User: What chemical problem does this site pose? The target is a coenzyme Q-binding protein COQ10 START domain-containing protein from Streptomycetaceae.

Target sequence: MEDVVTKPWHRFTFRTVWRGLPAPPCRVYAELEQVGNYPSWWPQIREASARDHESGTVRLRSVLPLEHRVTLRAEWRDPAAGELGVVMAGDLRGWVRCVVIAEPGGGSRVDFEQYTEVATPFLRFVALPGRPLLRANHTLMMRAGHRGLTAWLRSLEED

Starting minibinder, 65 residues: MKKLLEALKQFLKEYEENGTAEIIYKEIEDEDGNKYNVRLASDFADDEDIEIFKSAVEEFEEYLQ

Predicted starting complex, target first:
Amino acid sequence: MEDVVTKPWHRFTFRTVWRGLPAPPCRVYAELEQVGNYPSWWPQIREASARDHESGTVRLRSVLPLEHRVTLRAEWRDPAAGELGVVMAGDLRGWVRCVVIAEPGGGSRVDFEQYTEVATPFLRFVALPGRPLLRANHTLMMRAGHRGLTAWLRSLEED
Amino acid sequence: MKKLLEALKQFLKEYEENGTAEIIYKEIEDEDGNKYNVRLASDFADDEDIEIFKSAVEEFEEYLQ
């Protein structure tokens, strides 16, 4: 692997903020840890399976023409601080860090930071001229996740 | 690349006409002769999502000119 060199245009950094989540930080954090539930609220995540308490595999589908299979592994957790760090391997490589923060009017905010290297031949083929497409695809996935988790949390709070 | 652009533009046109879109486009070929299957779907995207994507397609098109 060390004899394979990635190009700068294969690498992406993303930052996203989900505001207005209608649950306290501990509840939002718990949902983010439960990767097996992601298909219930995150439309681009078509399948998810947990292998153990720290890892699982997800299958992603997006507006771009790609299913991605990604293994996720928790590298660090600090529930008291609302911090979760996940390493990705497979079709996408890199990491995601998030922090769940209480909002002043109630509810929660999640700050995401993500580093991603595209790893399949097709993604590498399109990456230089298609950087705007790949960035937009990530934006759409995160927007859909924000809407999905918001709705999911509201459904759990209604009795 | 040009075939990919054509598929993306057709996808956007279908979304504008029908409110949803899904296109399966086969045999996008790179410069080494490798072939890829392409599927575009608007599952769970809203109008604003599609406008964001449309802007990205316009940037892609500019790059290819």
């Amino acid at each position: 692997m060390e004899d394979v060199v990635t190009k700068p245009w294969h690498r992406f950094t993303f930052r996203t903020v989900w505001r207005g989540l209608p649950a306290p930080p501990c509840r939002v954090y718990a949902e983010l840890e439960q990767v097996g539930n992601y298909p219930s609220w995150w439309p681009q995540i078509r399948e998810a399976s947990a292998r153990d308490h720290e890892s699982g595999t997800v299958r992603l589908r997006s507006v771009l023409p790609l299913e991605h299979r990604v293994t996720l592994r928790a590298e660090w957790r600090d529930p008291a601080a609302g911090e979760l760090g996940v390493v990705m391997a497979g079709d996408l490589r890199g990491w995601v860090r998030c922090v769940v923060i209480a909002e002043p009017g109630g509810g929660s905010r999640v700050d995401f930071e993500q580093y991603t290297e595209v790893a399949t031949p097709f993604l590498r083929f399109v990456a230089l001229p298609g950087r705007p497409l790949l960035r937009a695809n990530h934006t759409l996935m995160m927007r859909a996740g924000h809407r999905g988790l918001t709705a999911w949390l509201r459904s759990l709070e209604e009795d | 690349m040009k075939k990919l652009l054509e598929a993306l533009k057709q996808f956007l046109k279908e979304y504008e006409e029908n409110g949803t879109a899904e296109i399966i486009y086969k045999e996008i070929e790179d410069e080494d002769g490798n072939k890829y299957n392409v599927r575009l779907a608007s599952d769970f995207a809203d109008d604003e999502d599609i406008e964001i994507f449309k802007s990205a397609v316009e940037e892609f098109e500019e790059y290819l000119q």

Expert: A binder has to cover a greasy surface bordered by positive charge. The target's Val63, Leu64 and Pro65 form a nonpolar loop, Leu133 and Leu140 lie on a helical face, and Arg143 and Arg147 sit further along. The starting binder meets these with two helices, a pair of strands and several acidic side chains. All structures and outcomes here are computed, with no experimental confirmation.

User: Taking that design as the reference, how does predicted affinity change with Tyr36 to His and Ala45 to Phe?

Expert: Predicted affinity rises. In a binder loop, Ala45 only grazes the target's Arg147, whereas Phe45 reaches Leu140, a suitable partner for a nonpolar ring. On the second strand, His36 gives up the tyrosine's contact with the target's Phe122. The pose shifts, and the binder's Tyr25 now lies against the target's Leu64 and Pro65 and hydrogen bonds to the Val63 backbone. Neither substitution can be credited alone. Both are kept in the new reference.

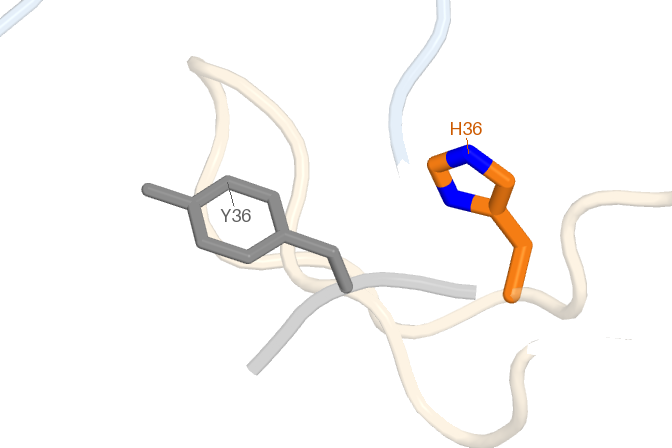
Tyr36 to His, with the old binder laid onto the new pose and no target residue near enough to draw; close-ups show old side chains gray, new ones orange and target residues blue. Throughout, dashed lines are the polar contacts of just the one model drawn; the description keeps to bonds found in a majority of the models.

User: Is predicted binding diminished with Tyr25 to Ser and Glu31 to Asp?

Expert: Yes, it is diminished. Ser25, on the first strand, loses the tyrosine's hydrogen bond and packing at the target's nonpolar loop, presumably because it is too short. Asp31, in a binder loop, trades a faint contact with the target's Arg69 for one with Phe125. The missing ring is the likelier cause, and the reference stays.

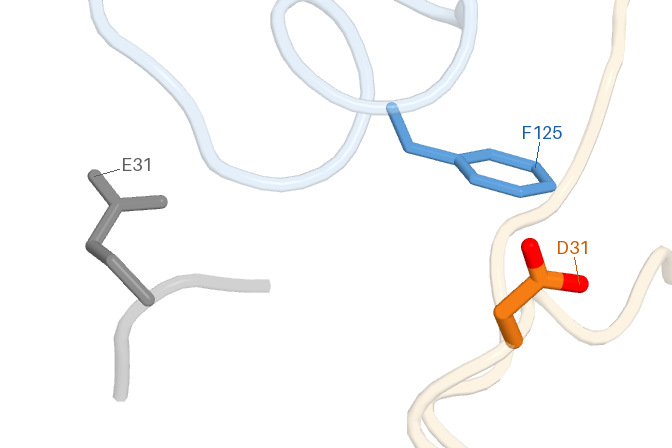
Glu31 to Asp beside the target's Phe125, with the old binder laid onto the new pose.

User: Predict the effect of Met1 to Val and Val57 to Gln on complex formation.

Expert: Complex formation is predicted to be strongly disfavoured, and no reliable pose emerges. In the reference, the flexible Met1 spreads over the target's Phe125, Val126 and Pro129, while Val57, on the second helix, just brushes Leu133. Shortening the first or making the second polar could each be costly.

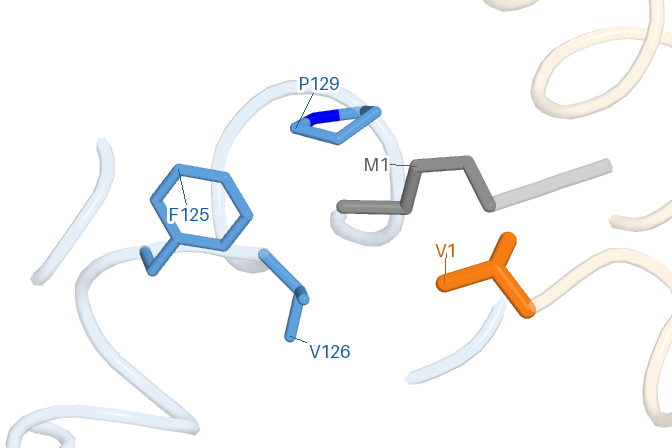
Met1 to Val, with the target's Phe125, Val126 and Pro129.

User: What happens to predicted affinity with Leu8 to Ile and Val57 to Ile?

Expert: It falls sharply, and the binder cannot be placed with confidence. Leu8, on the first helix, rests against the target's Leu133, which Val57 also grazes. Both substitutions preserve nonpolar character, so shape may matter here, though the contacts cannot show how.

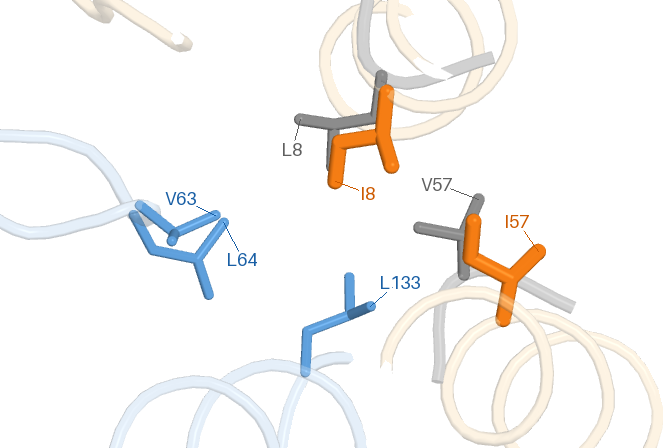
Leu8 to Ile and Val57 to Ile, with the target's Val63, Leu64 and Leu133.

User: Does the model expect diminished binding with Ile28 to Val and Asp43 to Glu?

Expert: No, it expects enhanced binding. Ile28, on the first strand, touches the target's Pro65, and the smaller valine lets that contact go. Binder loop position 43 has no lasting contact as either acid. These local changes do not explain the gain. Both substitutions carry forward, and this variant becomes the reference.

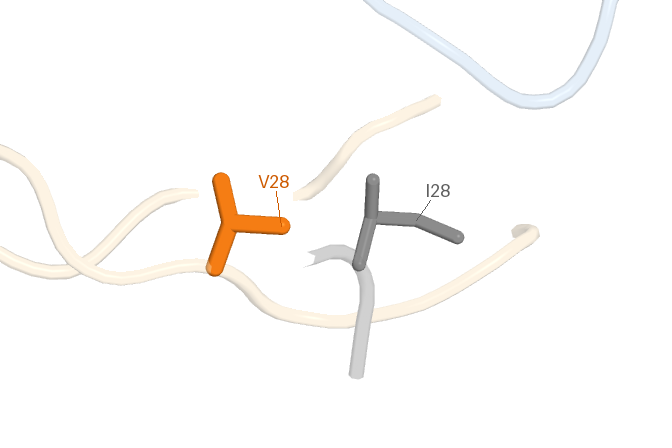
Ile28 to Val, with the old binder laid onto the new pose and no target residue within drawing range.

User: How is complex formation predicted to respond to His36 to Tyr and Phe45 to Ala?

Expert: It is predicted to be strongly disfavoured. In the current reference, His36 hydrogen bonds to the target's Arg46 and Glu67, which suits a ring able to donate and accept. Tyr36 goes back to the target's Phe122, and Ala45 cannot reach Leu140. The pose moves and the binder's Tyr25 leaves the nonpolar loop. This reversal supports the His36 and Phe45 pair without separating them.

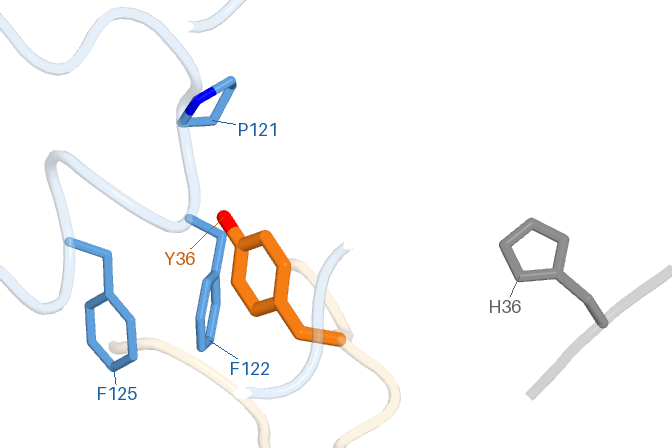
His36 to Tyr near the target's Pro121, Phe122 and Phe125, with the old binder laid onto the new pose.

User: Describe the change in predicted affinity from Glu31 to Ser and Leu64 to Tyr, both on the binder.

Expert: Predicted affinity falls. Glu31 now has a salt bridge to the target's Arg59, and neutral serine only skims Arg69 and Asp91. The binder's Asp30 takes over the bridge but comes close to the target's Glu67, a like charge, which may offset the benefit. At the end of the second helix, Tyr64 loses the leucine's marginal contact with the target's Pro129.

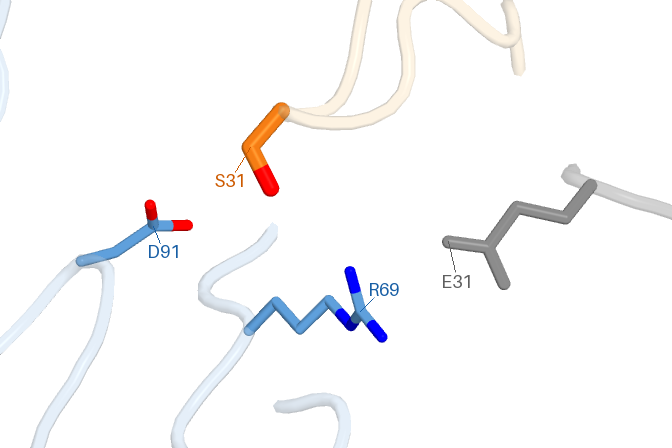
Glu31 to Ser near the target's Arg69 and Asp91, with the old binder laid onto the new pose.

User: Is predicted binding diminished in the variant with Glu48 to Arg and Val57 to Ile?

Expert: Yes, greatly. Glu48, early in the second helix, forms a salt bridge with the target's Arg143. Arg48 still lies against that residue but sets positive charge beside positive charge. Ile57 brushes the target's Leu133 just as valine does. Charge reversal is a plausible cause, although Ile57 also appears in an earlier large loss.

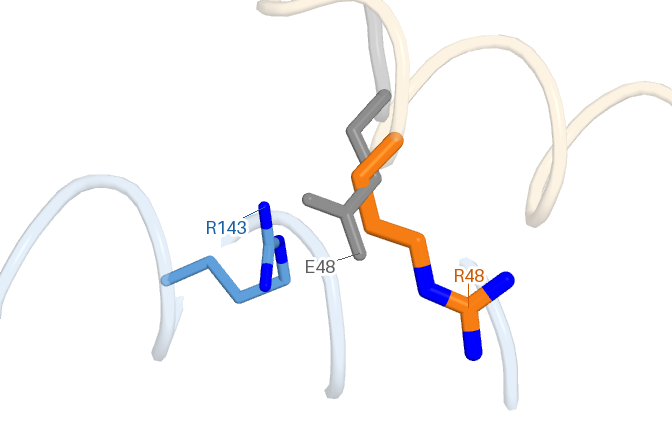
Glu48 to Arg, with the target's Arg143.

User: Predict the outcome of Lys26 to Ile and Leu40 to Ile for complex formation.

Expert: Complex formation is predicted to be heavily disfavoured. Ile26, on the first strand, loses the lysine's hydrogen bond to the target's Pro65 backbone. On the second strand, Ile40 only grazes the target's Val63, where leucine packs properly. The binder's Tyr25 also comes away, suggesting that these neighbours hold the loop together.

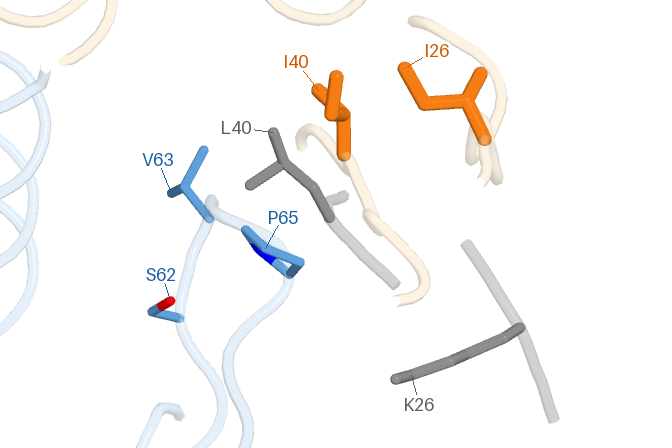
Leu40 to Ile and Lys26 to Ile, with the target's Ser62, Val63 and Pro65.

User: How does predicted affinity change with Met1 to Val and Asp49 to Trp?

Expert: It drops steeply, with no trustworthy pose. Asp49, on the second helix, touches the target's Leu140 and bridges both Arg143 and Arg147. Tryptophan is bulky and has no charge to offer them. However, Met1, which covers the target's Val126 and Pro129, is replaced too, so the cause is uncertain.

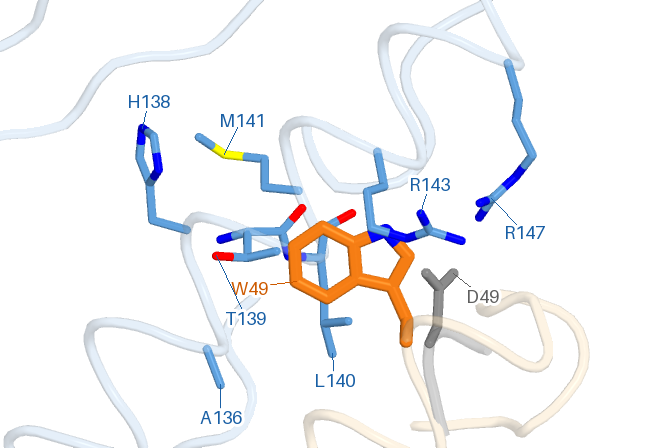
Asp49 to Trp, with the variant laid onto the earlier pose, near target residues including Leu140, Arg143 and Arg147.

User: Is binding expected to weaken with the binder's Tyr25 to Ile and Leu64 to His?

Expert: Yes, it is expected to weaken greatly. Ile25 keeps neither the hydrogen bond to the target's Val63 nor the packing along that loop, so nonpolar character alone seems insufficient. His64 makes fuller contact with the target's Pro129, but the binder's Met1 loses its contact there.

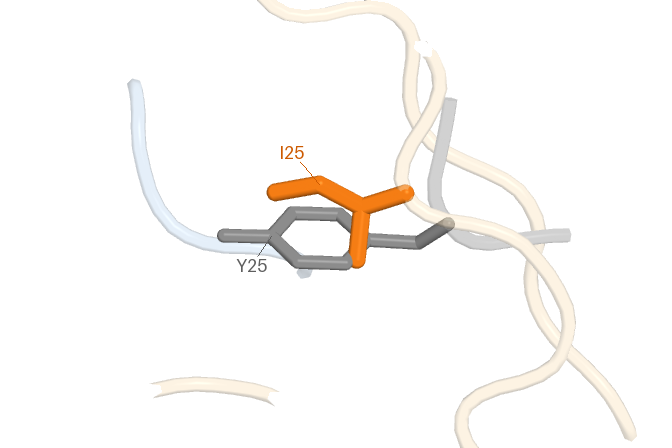
Tyr25 to Ile, with the old binder laid onto the new pose and no target residue close enough to show.

User: What is predicted for complex formation with Val57 to Glu and Phe60 to Met?

Expert: It is predicted to be strongly disfavoured, and the pose is unresolved. Phe60, on the second helix, covers the target's Pro129, Gly130 and Leu133 with a flat ring that methionine may imitate poorly. Glu57 would bring charge to the edge of the same greasy patch. Either could contribute.

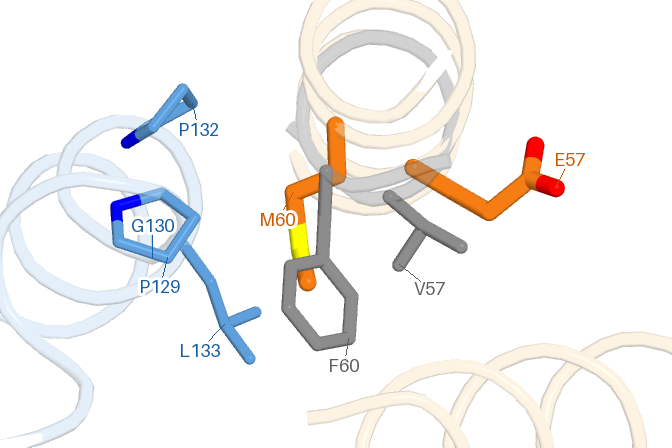
Phe60 to Met and Val57 to Glu, with the target's Pro129, Gly130, Pro132 and Leu133.

User: Describe the change in predicted affinity from His36 to Tyr and Phe45 to Glu.

Expert: Predicted affinity falls a long way. Glu45 gains a salt bridge to the target's Arg147 but abandons Leu140. Tyr36 again exchanges the hydrogen bonds to the target's Arg46 and Glu67 for contact with Phe122, and the shifted pose disengages the binder's Tyr25. An extra ion pair apparently cannot repay those losses.

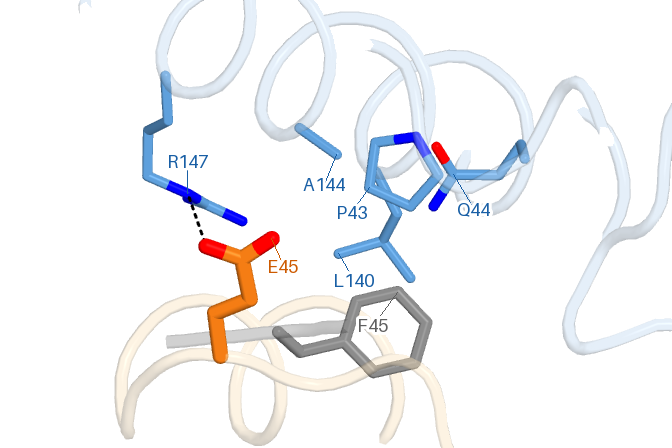
Phe45 to Glu, with the target's Pro43, Gln44, Leu140, Ala144 and Arg147.

User: Is predicted binding diminished with Lys26 to Val and Phe44 to Ile?

Expert: Yes, severely. In the binder loop, Ile44 keeps the contact with the target's Pro43 and the backbone hydrogen bond to Arg147, but loses the ring's packing against Arg61. Val26 loses the hydrogen bond to the target's Pro65. The binder's Tyr25 detaches, as it does with Ile26, hinting that Lys26 helps seat this strand.

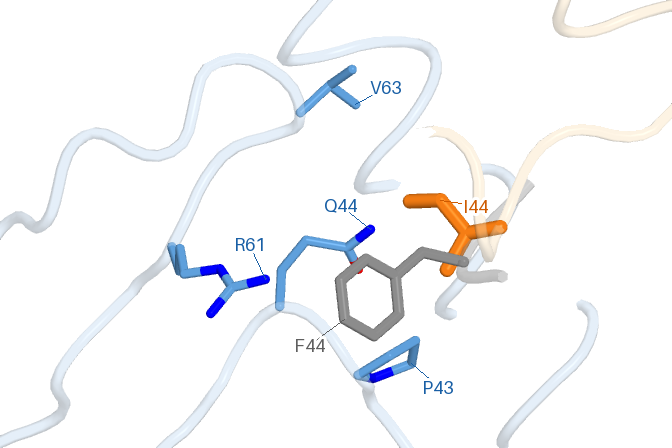
Phe44 to Ile, with the target's Pro43, Gln44, Arg61 and Val63.

User: Predict how Leu8 to Asn and Ala56 to Ile affect complex formation.

Expert: It is predicted to be heavily disfavoured, with no dependable placement. Asn8 would put a polar amide where leucine meets the target's Leu133. Ala56, on the second helix, fits against the target's Pro132 and Leu133, where a branched side chain may lack room. Both explanations are tentative.

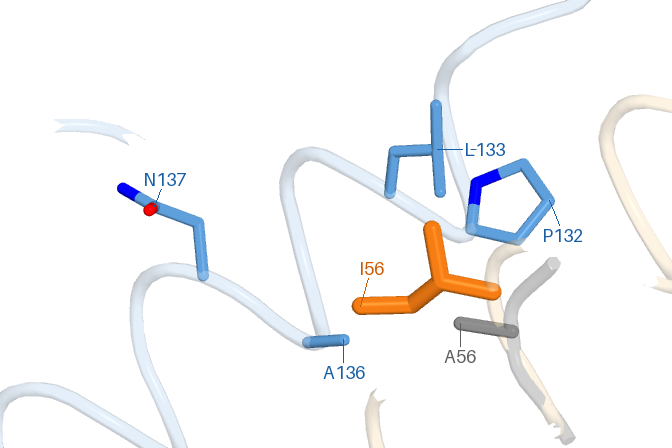
Ala56 to Ile near the target's Pro132, Leu133, Ala136 and Asn137, with the variant laid onto the earlier pose.

User: What happens to predicted affinity with Tyr25 to Pro and His36 to Tyr?

Expert: It falls sharply. Neither new residue holds a steady contact, so the hydrogen bonds to the target's Val63, Arg46 and Glu67 go, along with the associated packing. Proline also lacks a backbone NH and may distort the binder's first strand.

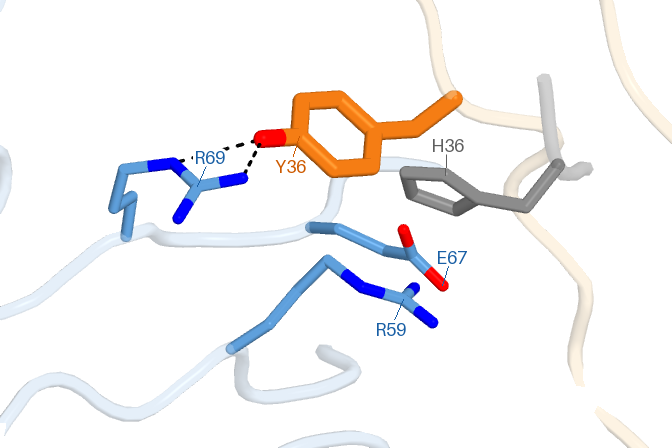
His36 to Tyr near the target's Arg59, Glu67 and Arg69, with the old binder laid onto the new pose.

User: Does the model expect diminished binding with Leu4 to Glu and Glu48 to Lys?

Expert: Yes, greatly diminished. Leu4, on the first helix, lightly touches the target's Leu64, Pro65 and Leu133. Glu4 presses against the first two, placing a carboxylate on a nonpolar surface. Lys48, like arginine before it, stays beside the target's Arg143 without the salt bridge. Both look chemically mismatched.

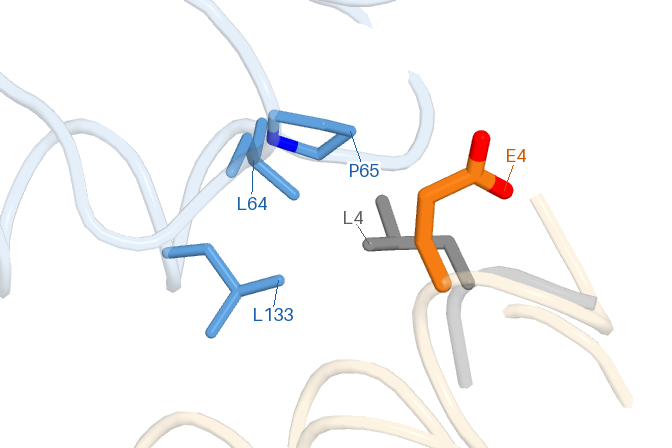
Leu4 to Glu, with the target's Leu64, Pro65 and Leu133.

User: Which design is best overall?

Expert: The one combining Ile28 to Val, Tyr36 to His, Asp43 to Glu and Ala45 to Phe. Its predicted binding is far better than the start's, and its modelled interface is confident.

Final sequence: MKKLLEALKQFLKEYEENGTAEIIYKEVEDEDGNKHNVRLASEFFDDEDIEIFKSAVEEFEEYLQ

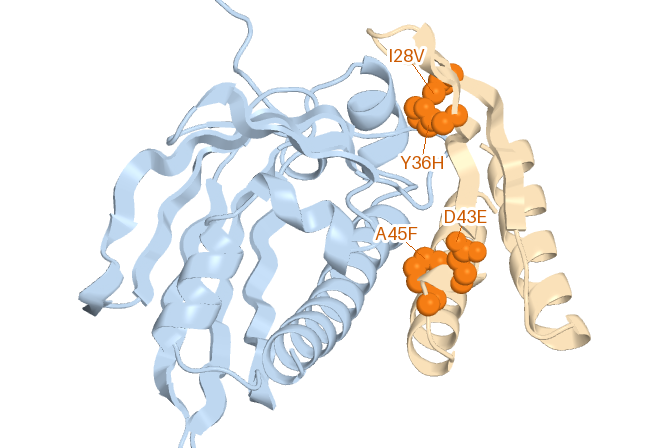
The whole final complex, with the target pale blue, the binder pale orange and side chains that differ from the start as orange spheres.

User: What does this target want from a binder?

Expert: Every variant changes two residues, so single-position preferences are inferences. At the target's Val63 to Pro65 loop, the predictions favour the binder's Tyr25 for packing and hydrogen bonding, supported by Lys26 and Leu40. Nearby, they favour His36 between the target's Arg46 and Glu67, and an acid at binder position 31 facing Arg59.

Along the target's nonpolar face, they favour the binder's Met1, Leu8, Phe60 and small Ala56 around Pro129 to Leu133, and its Phe45, Ile52 and Phe53 on Leu140. The binder's Phe44 covers the target's Pro43 and Arg61, while its acids Asp46, Glu48 and Asp49 answer Arg143 and Arg147.

The predictions argue against positive charge at binder position 48, polar groups on the greasy patches, and giving up the aromatic rings. Even conservative substitutions deserve caution: every variant replacing Val57 fares far worse in the model, although that residue scarcely meets the target.